# Designing a nanobody against TsaE

The target is TsaE, a tRNA threonylcarbamoyladenosine biosynthesis protein from Gammaproteobacteria. Nothing here has been assayed: all structures and effects on binding are predictions.

Target sequence: MKKYLPSTEATEQFGAALWTLLPEKGVIFLQGDLGMGKTTLVRGFLRASGFKGAVKSPTFTLVEEYTLGERKIFHFDLYRLNDPEELEWIGIRDYFEQNCLCFIEWAERGTGFLPQPELIISLTAEGLGRNIRFNTVSHD

Starting nanobody: QVQLVESGGGLVQAGGSLRLSCAASGFTDELAILAWYRQAPGKEREWVAAILPSVGLTKYADSVKGRFTISRDNAKNTVYLQMNSLKPEDTAVYYCYVYDDTDYWGQGTQVTVSA

Structure prediction before any mutation:
Amino acid sequence: MKKYLPSTEATEQFGAALWTLLPEKGVIFLQGDLGMGKTTLVRGFLRASGFKGAVKSPTFTLVEEYTLGERKIFHFDLYRLNDPEELEWIGIRDYFEQNCLCFIEWAERGTGFLPQPELIISLTAEGLGRNIRFNTVSHD
Amino acid sequence: QVQLVESGGGLVQAGGSLRLSCAASGFTDELAILAWYRQAPGKEREWVAAILPSVGLTKYADSVKGRFTISRDNAKNTVYLQMNSLKPEDTAVYYCYVYDDTDYWGQGTQVTVSA
């Protein structure tokens, strides 16, 4: 199942539409090469959820935290992870135990140390735009 | 062009039930997002429920969880909102919404819940 997103604005708008559907708690993997719009999608989601602050790419910080009242959203980027065991050192399990929704970019870099995601969202290039695709974990 | 026609609104006593329908046509995307919004007098439009049928995702606003159910009949291209245990606070104009590359809105159907 896929959808064509012709622009950065379309990617952000689709992310905004998703805030009504994504679970309040759990883990979502974001797949795609650098520059495919993963952070743009998260930005759209956060704006629609009511977050007013800056939305920054977590590529260099590993994680960005967003507070929405009593709920938290964490956005991880594991691109720069050298060894999956580094996730143990930062206490990543404490993040997953909270009442939060976690977006994880480059989750394959953390193999063995991440929970099973609720949903996998993939972005791939097509011409000047992107294709977005959804895979549920409960669907084989 | 996406076209949305709501029906099923009306007057109902508190505690009653009502089913809204939205005949939706013209969207081409398997990942179209379908939803219901509502707007009470003097308030901003608020989200009520959403469904992404191709993936099987549904979600509800806290104020309607356990009372409202969104569903889709793929054969009829129709989105439903089953509203049970209605309260006067549910009185509003209810709008069908589809996201398919952009936002599409229906004209709305009035739901009035009397005490």
């Amino acid at each position: 199942m896929k959808k064509y997103l012709p622009s950065t604005e379309a990617t952000e708008q689709f992310g905004a539409a998703l805030w009504t559907l994504l679970p309040e708690k759990g883990v979502i993997f974001l797949q795609g090469d650098l520059g495919m719009g993963k952070t743009t999608l998260v930005r759209g989601f956060l704006r629609a959820s009511g977050f007013k602050g800056a939305v920054k790419s977590p590529t260099f910080t590993l994680v960005e935290e967003y507070t929405l009242g009593e709920r938290k959203i964490f956005h991880f980027d594991l691109y720069r992870l050298n060894d999956p065991e580094e996730l143990e050192w930062i206490g990543i399990r404490d993040y997953f135990e909270q009442n939060c929704l976690c977006f994880i970019e480059w989750a394959e870099r953390g193999t063995g140390f991440l929970p099973q995601p609720e949903l996998i969202i993939s972005l791939t290039a097509e011409g000047l735009g992107r294709n977005i695709r959804f895979n549920t974990v409960s669907h084989d | 062009q996406v076209q949305l026609v709501e029906s099923g609104g009306g007057l109902v006593q508190a505690g009653g039930s009502l089913r809204l329908s939205c005949a939706a046509s013209g969207f081409t995307d398997e990942l179209a997002i379908l939803a219901w919004y509502r707007q009470a007098p003097g308030k901003e439009r608020e989200w009520v429920a959403a469904i992404l049928p191709s993936v099987g995702l549904t979600k509800y606003a806290d104020s309607v969880k356990g009372r409202f159910t969104i569903s889709r009949d793929n054969a009829k291209n129709t989105v439903y909102l089953q509203m049970n245990s209605l309260k006067p606070e549910d009185t509003a104009v209810y709008y069908c919404y589809v996201y398919d590359d952009t936002d599409y809105w229906g004209q709305g159907t009035q739901v009035t819940v009397s005490a």

Numbering runs sequentially along each chain, without an antibody scheme. The binder's I33 (CDR1), A50 and K59 (CDR2), Y99 (CDR3) and framework W47 lie against a helical stretch of the target from Q13 to L21. Beside it, the binder's L31, L52, S54 and V55 cover strand residues M1, K2, K3 and F134. Binder D29, D100 and D101 form salt bridges with target K3.

## Candidate 1: L52I and Y99R

Binder L52 rests on target L21 and F134. Y99 lies against target Q13, F14 and A17, hydrogen-bonding to the F14 backbone. L52I with Y99R may render the binder less potent than the start, according to the prediction. No reliable pose emerges. A charge near F14 or altered branching at 52 could be responsible. The starting design stays.

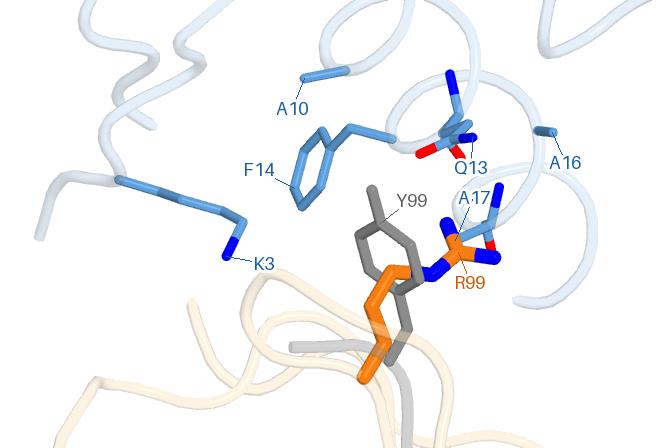
Y99R near target Q13, F14 and A17, laid onto the earlier pose, with the old side chain gray, the new one orange and target residues blue. Only one of the repeated predictions is pictured each time, with dashes for its possible hydrogen bonds; the discussion ignores those that don't recur across predictions.

## Candidate 2: Y99F

This mutation removes only the hydroxyl from the ring that touches target Q13, F14 and A17. If Y99F is introduced, the predicted verdict is a large improvement. F99 loses the hydrogen bond to F14 but adds packing on target L5. Binder D100 gains a backbone hydrogen bond to K3, and T102 bonds to Q13, while the D101 salt bridge and K59's bond to target W19 disappear. A wholly nonpolar ring probably settles better into this hydrophobic spot. Y99F is carried forward.

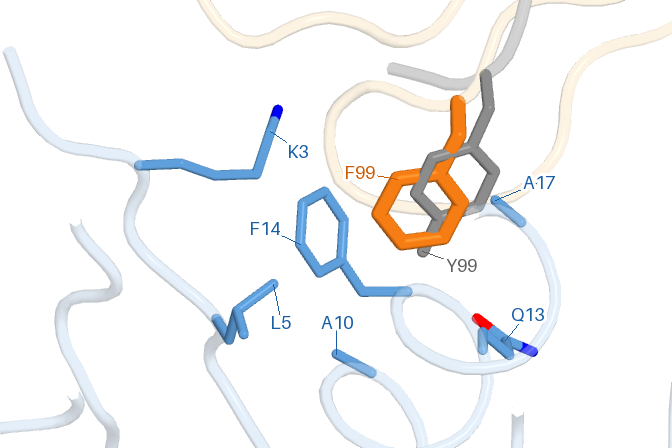
Y99F among target K3, L5, A10, Q13, F14 and A17.

## Candidate 3: D29Y and I33S

In CDR1, D29 makes a salt bridge with target K3, and I33 packs against target F14, A17 and L21. If D29Y and I33S are applied, predicted binding goes down sharply. The complex cannot be modelled with confidence. Losing either the charge pair or the hydrophobic cover on the helix could explain this. Both mutations are dropped.

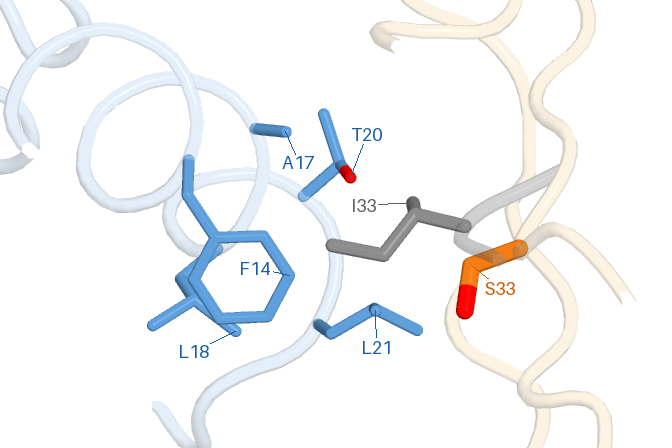
I33S near target F14, A17 and L21, laid onto the earlier pose.

## Candidate 4: F99W

F99W enlarges the binder ring that sits on target L5, Q13, F14 and A17. The variant is predicted to bind far less strongly than the best design so far. Its placement is uncertain, but the indole may be too bulky for the space between helix and strand. F99 stays.

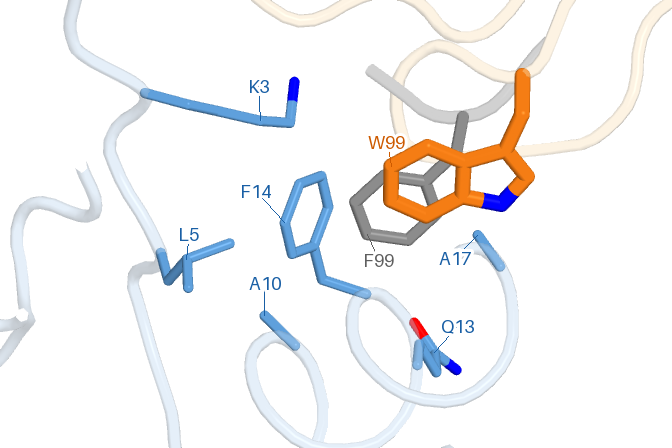
F99W among target L5, Q13, F14 and A17.

## Candidate 5: Y97T

Binder Y97, at the base of CDR3, lies against target A17. What Y97T does, in the model, is greatly reduce binding. No dependable pose results. Threonine may be too short to cover the alanine, or the ring may also support the binder's own loop. Y97 stays.

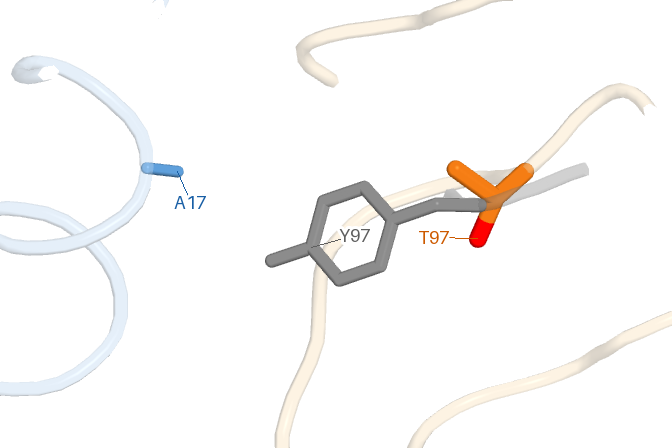
Y97T beside target A17.

## Candidate 6: D103N

D103, in CDR3, only grazes target Q13. Following D103N, the target is predicted to be bound better than by the best design so far. The asparagine also just brushes Q13, so contacts do not explain the gain. Removing a charge from an acidic loop may help. D103N is carried forward.

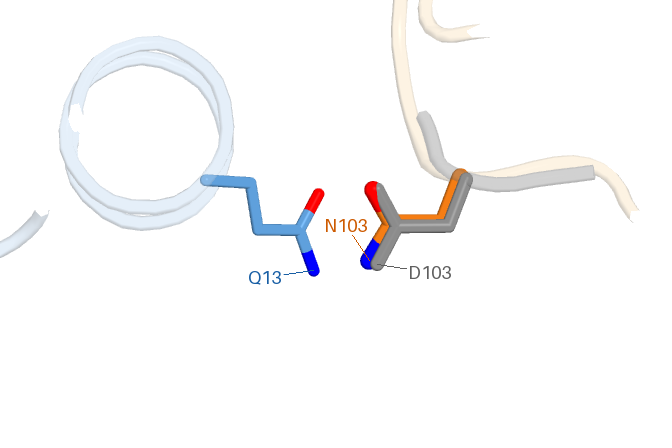
D103N beside target Q13.

## Candidate 7: L31M and Y97G

Binder L31 touches target M1, K2, K3 and F134, with a backbone hydrogen bond to K3, while Y97 covers target A17. L31M with Y97G is predicted to make the binder far less potent. There is no trustworthy pose. Losing the ring at 97 again seems a likely cause, though methionine's share is unknown. Neither is kept.

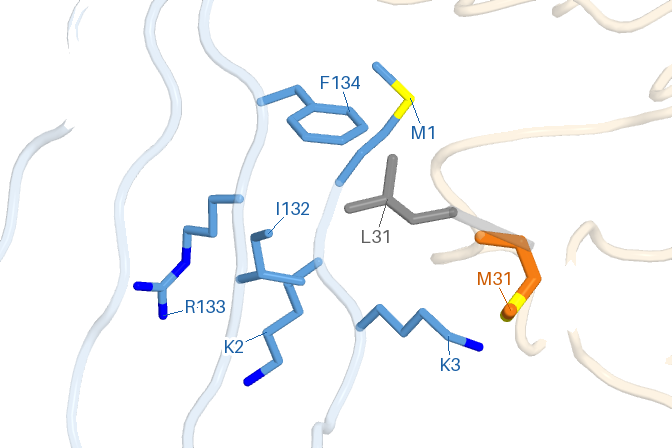
L31M near target M1, K2, K3 and F134.

## Candidate 8: T102D

Binder T102, in CDR3, hydrogen-bonds to target Q13. If T102D is introduced, the computed verdict is impairment. Aspartate hardly reaches Q13, and binder F99 loses contact with target K3 and L5. The threonine's bond probably helps position the loop, and another negative charge may disturb it. T102 stays.

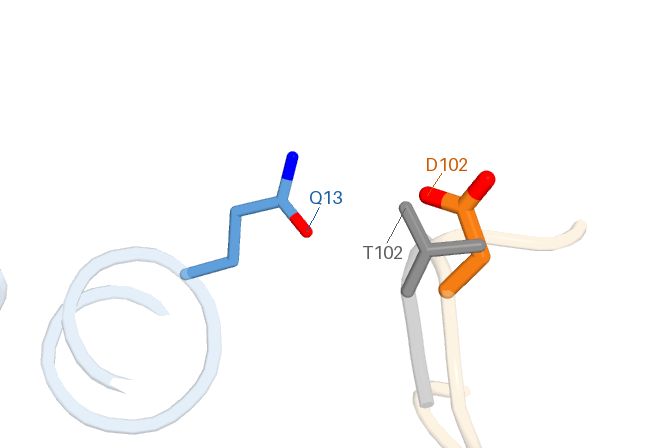
T102D beside target Q13.

## Candidate 9: L52F and V55L

In CDR2, L52 touches target L21 and F134, and V55 touches F134. With L52F and V55L applied, binding is expected to go down. F52 keeps the same partners, and L55 adds target L119. However, binder D29 loses packing on K3, L31 loses K2, and K59 approaches the like-charged target R71. The added bulk may shift the binder on the site. The pair is dropped.

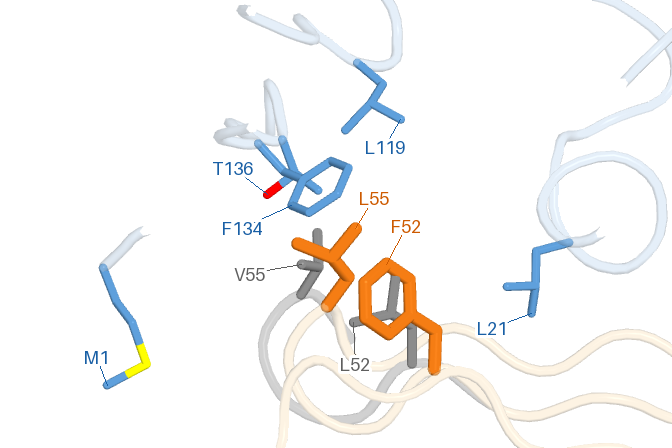
L52F and V55L near target L21, L119 and F134.

## Candidate 10: I51L and L52Y

Binder I51 scarcely meets target L21, whereas L52 rests on both L21 and F134. The variant with I51L and L52Y is predicted to bind much less strongly than the best design so far. Its pose is unresolved. An aromatic ring may fit poorly at 52, although I51L could also distort CDR2. Neither is kept.

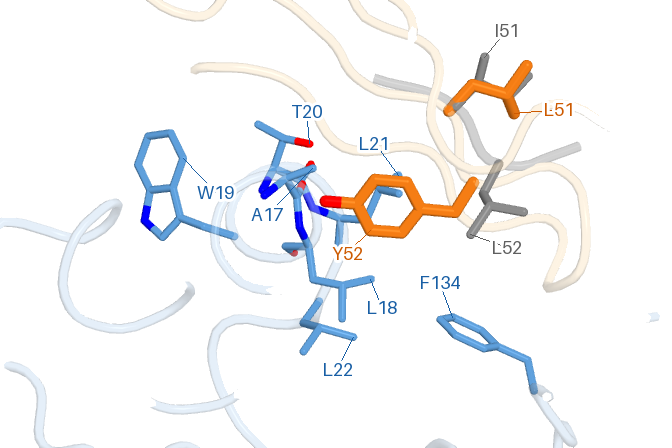
I51L and L52Y near target L21 and F134, laid onto the earlier pose.

## Candidate 11: L52M and V55L

These mutations again replace L52, on target L21 and F134, and V55, on F134. Together, L52M and V55L boost predicted binding. M52 retains both partners, and L55 spans target M1 and F134. Binder E30 gains a backbone hydrogen bond to K3, while D29 loses its salt bridge and S54 leaves M1.

Only position 52 differs from candidate 9, so methionine is favored over phenylalanine alongside L55, perhaps because it can bend to fit. Which mutation supplies the gain over L52 and V55 is unknown. Both are carried forward.

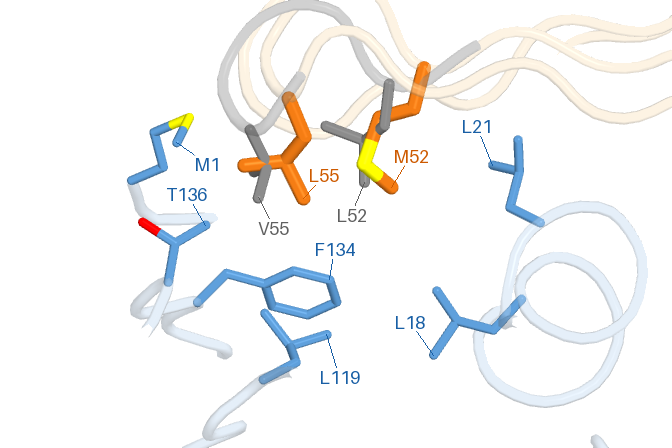
L52M and V55L near target M1, L21 and F134.

## Candidate 12: F99Q

F99Q puts an amide in place of the binder ring on target L5, Q13, F14 and A17. Following this mutation, the target is predicted to be bound far worse. Q99 keeps only F14 and A17, and binder E30 loses its bond to K3. D29's salt bridge and K59's bond to W19 return, but apparently cannot replace the ring's hydrophobic packing. F99 stays.

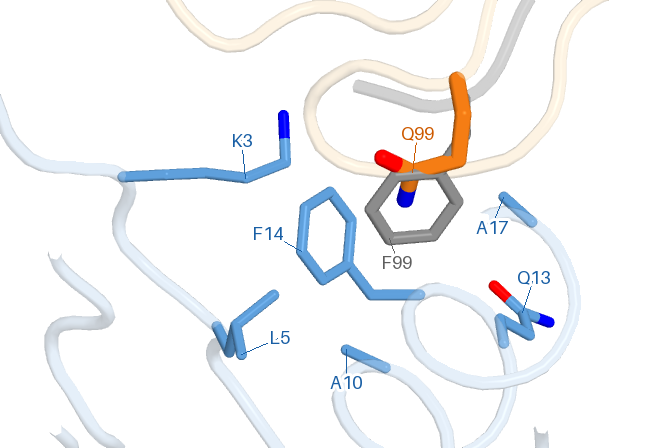
F99Q among target L5, Q13, F14 and A17.

## Candidate 13: Y97G

Y97G alone removes the binder side chain covering target A17. The prediction is a far less potent binder, with no credible pose. This mutation could therefore account for candidate 7 by itself. As with threonine, the missing ring may cost packing or loop support. Y97 stays.

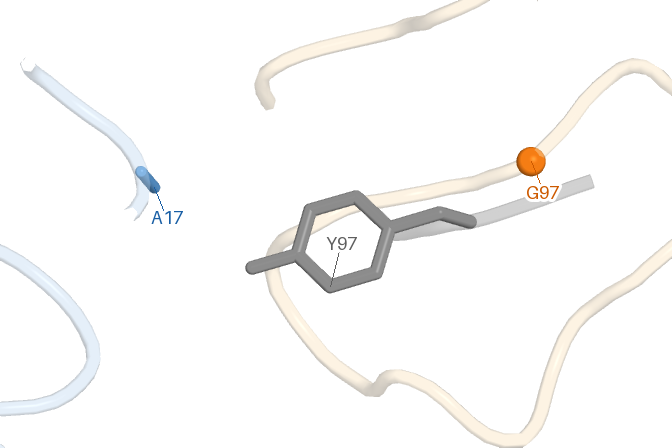
Y97G beside target A17.

## Candidate 14: F99W and N103Q

Binder F99 contacts target L5, Q13, F14 and A17, and N103 now packs against Q13. If F99W and N103Q are introduced, the predicted verdict is severe impairment. W99 keeps those partners and adds K3, while Q103 only skims Q13. Binder I33 loses target L18, Y97 loses A17, and E30 loses its bond to K3. Consistent with candidate 4, the larger ring may push its neighbors off the target, though N103Q could contribute. Both are dropped.

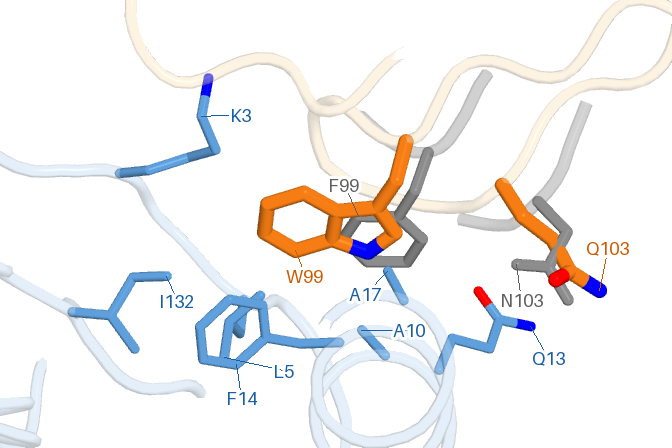
F99W and N103Q with target K3, L5, Q13, F14 and A17.

## Candidate 15: I33T

Binder I33 lies on target F14, A17, L18 and L21. If I33T is applied, predicted binding falls steeply, and no convincing pose remains. Threonine keeps the branching but is smaller and polar, which probably suits this nonpolar patch poorly. Serine may have had the same problem in candidate 3. I33 stays.

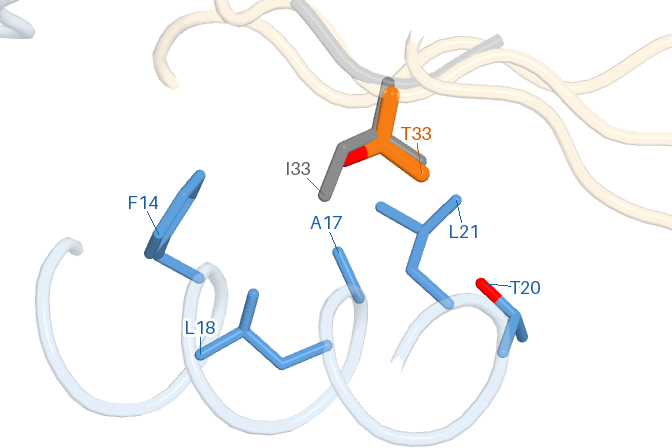
I33T near target F14, A17, L18 and L21.

## What the target wants from a binder

The best design overall is candidate 11, carrying L52M, V55L, Y99F and D103N. It has a confidently modelled interface and is predicted to bind far better than the start.

Final sequence: QVQLVESGGGLVQAGGSLRLSCAASGFTDELAILAWYRQAPGKEREWVAAIMPSLGLTKYADSVKGRFTISRDNAKNTVYLQMNSLKPEDTAVYYCYVFDDTNYWGQGTQVTVSA

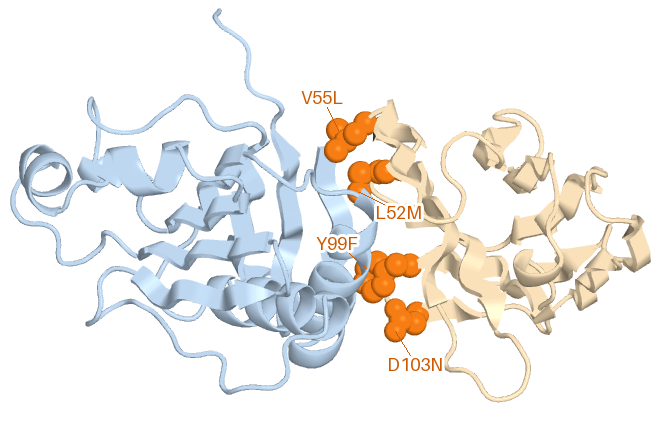
The final complex, with the target pale blue, the binder pale orange and side chains that differ from the start as orange spheres.

The predictions favor closely fitted hydrophobic cover over the target's helix and neighboring strands. Phenylalanine is the preferred side chain tried at binder position 99, against target L5, Q13, F14 and A17. Isoleucine at 33 and tyrosine at 97 complete that cover. Over target M1, L21 and F134, the favored pairing is methionine at 52 with leucine at 55.

At the polar edge, the predictions favor a hydrogen-bonding threonine at 102 and a neutral asparagine at 103, both beside target Q13. Binder E30 and D100 hold target K3 through backbone hydrogen bonds, and D100 adds a salt bridge.

The models argue against shrinking 33 or 97, placing polar or oversized side chains at 99, and putting aspartate at 102 or 103. Aromatic residues at 52 also look unfavorable, though they were tried only alongside other mutations.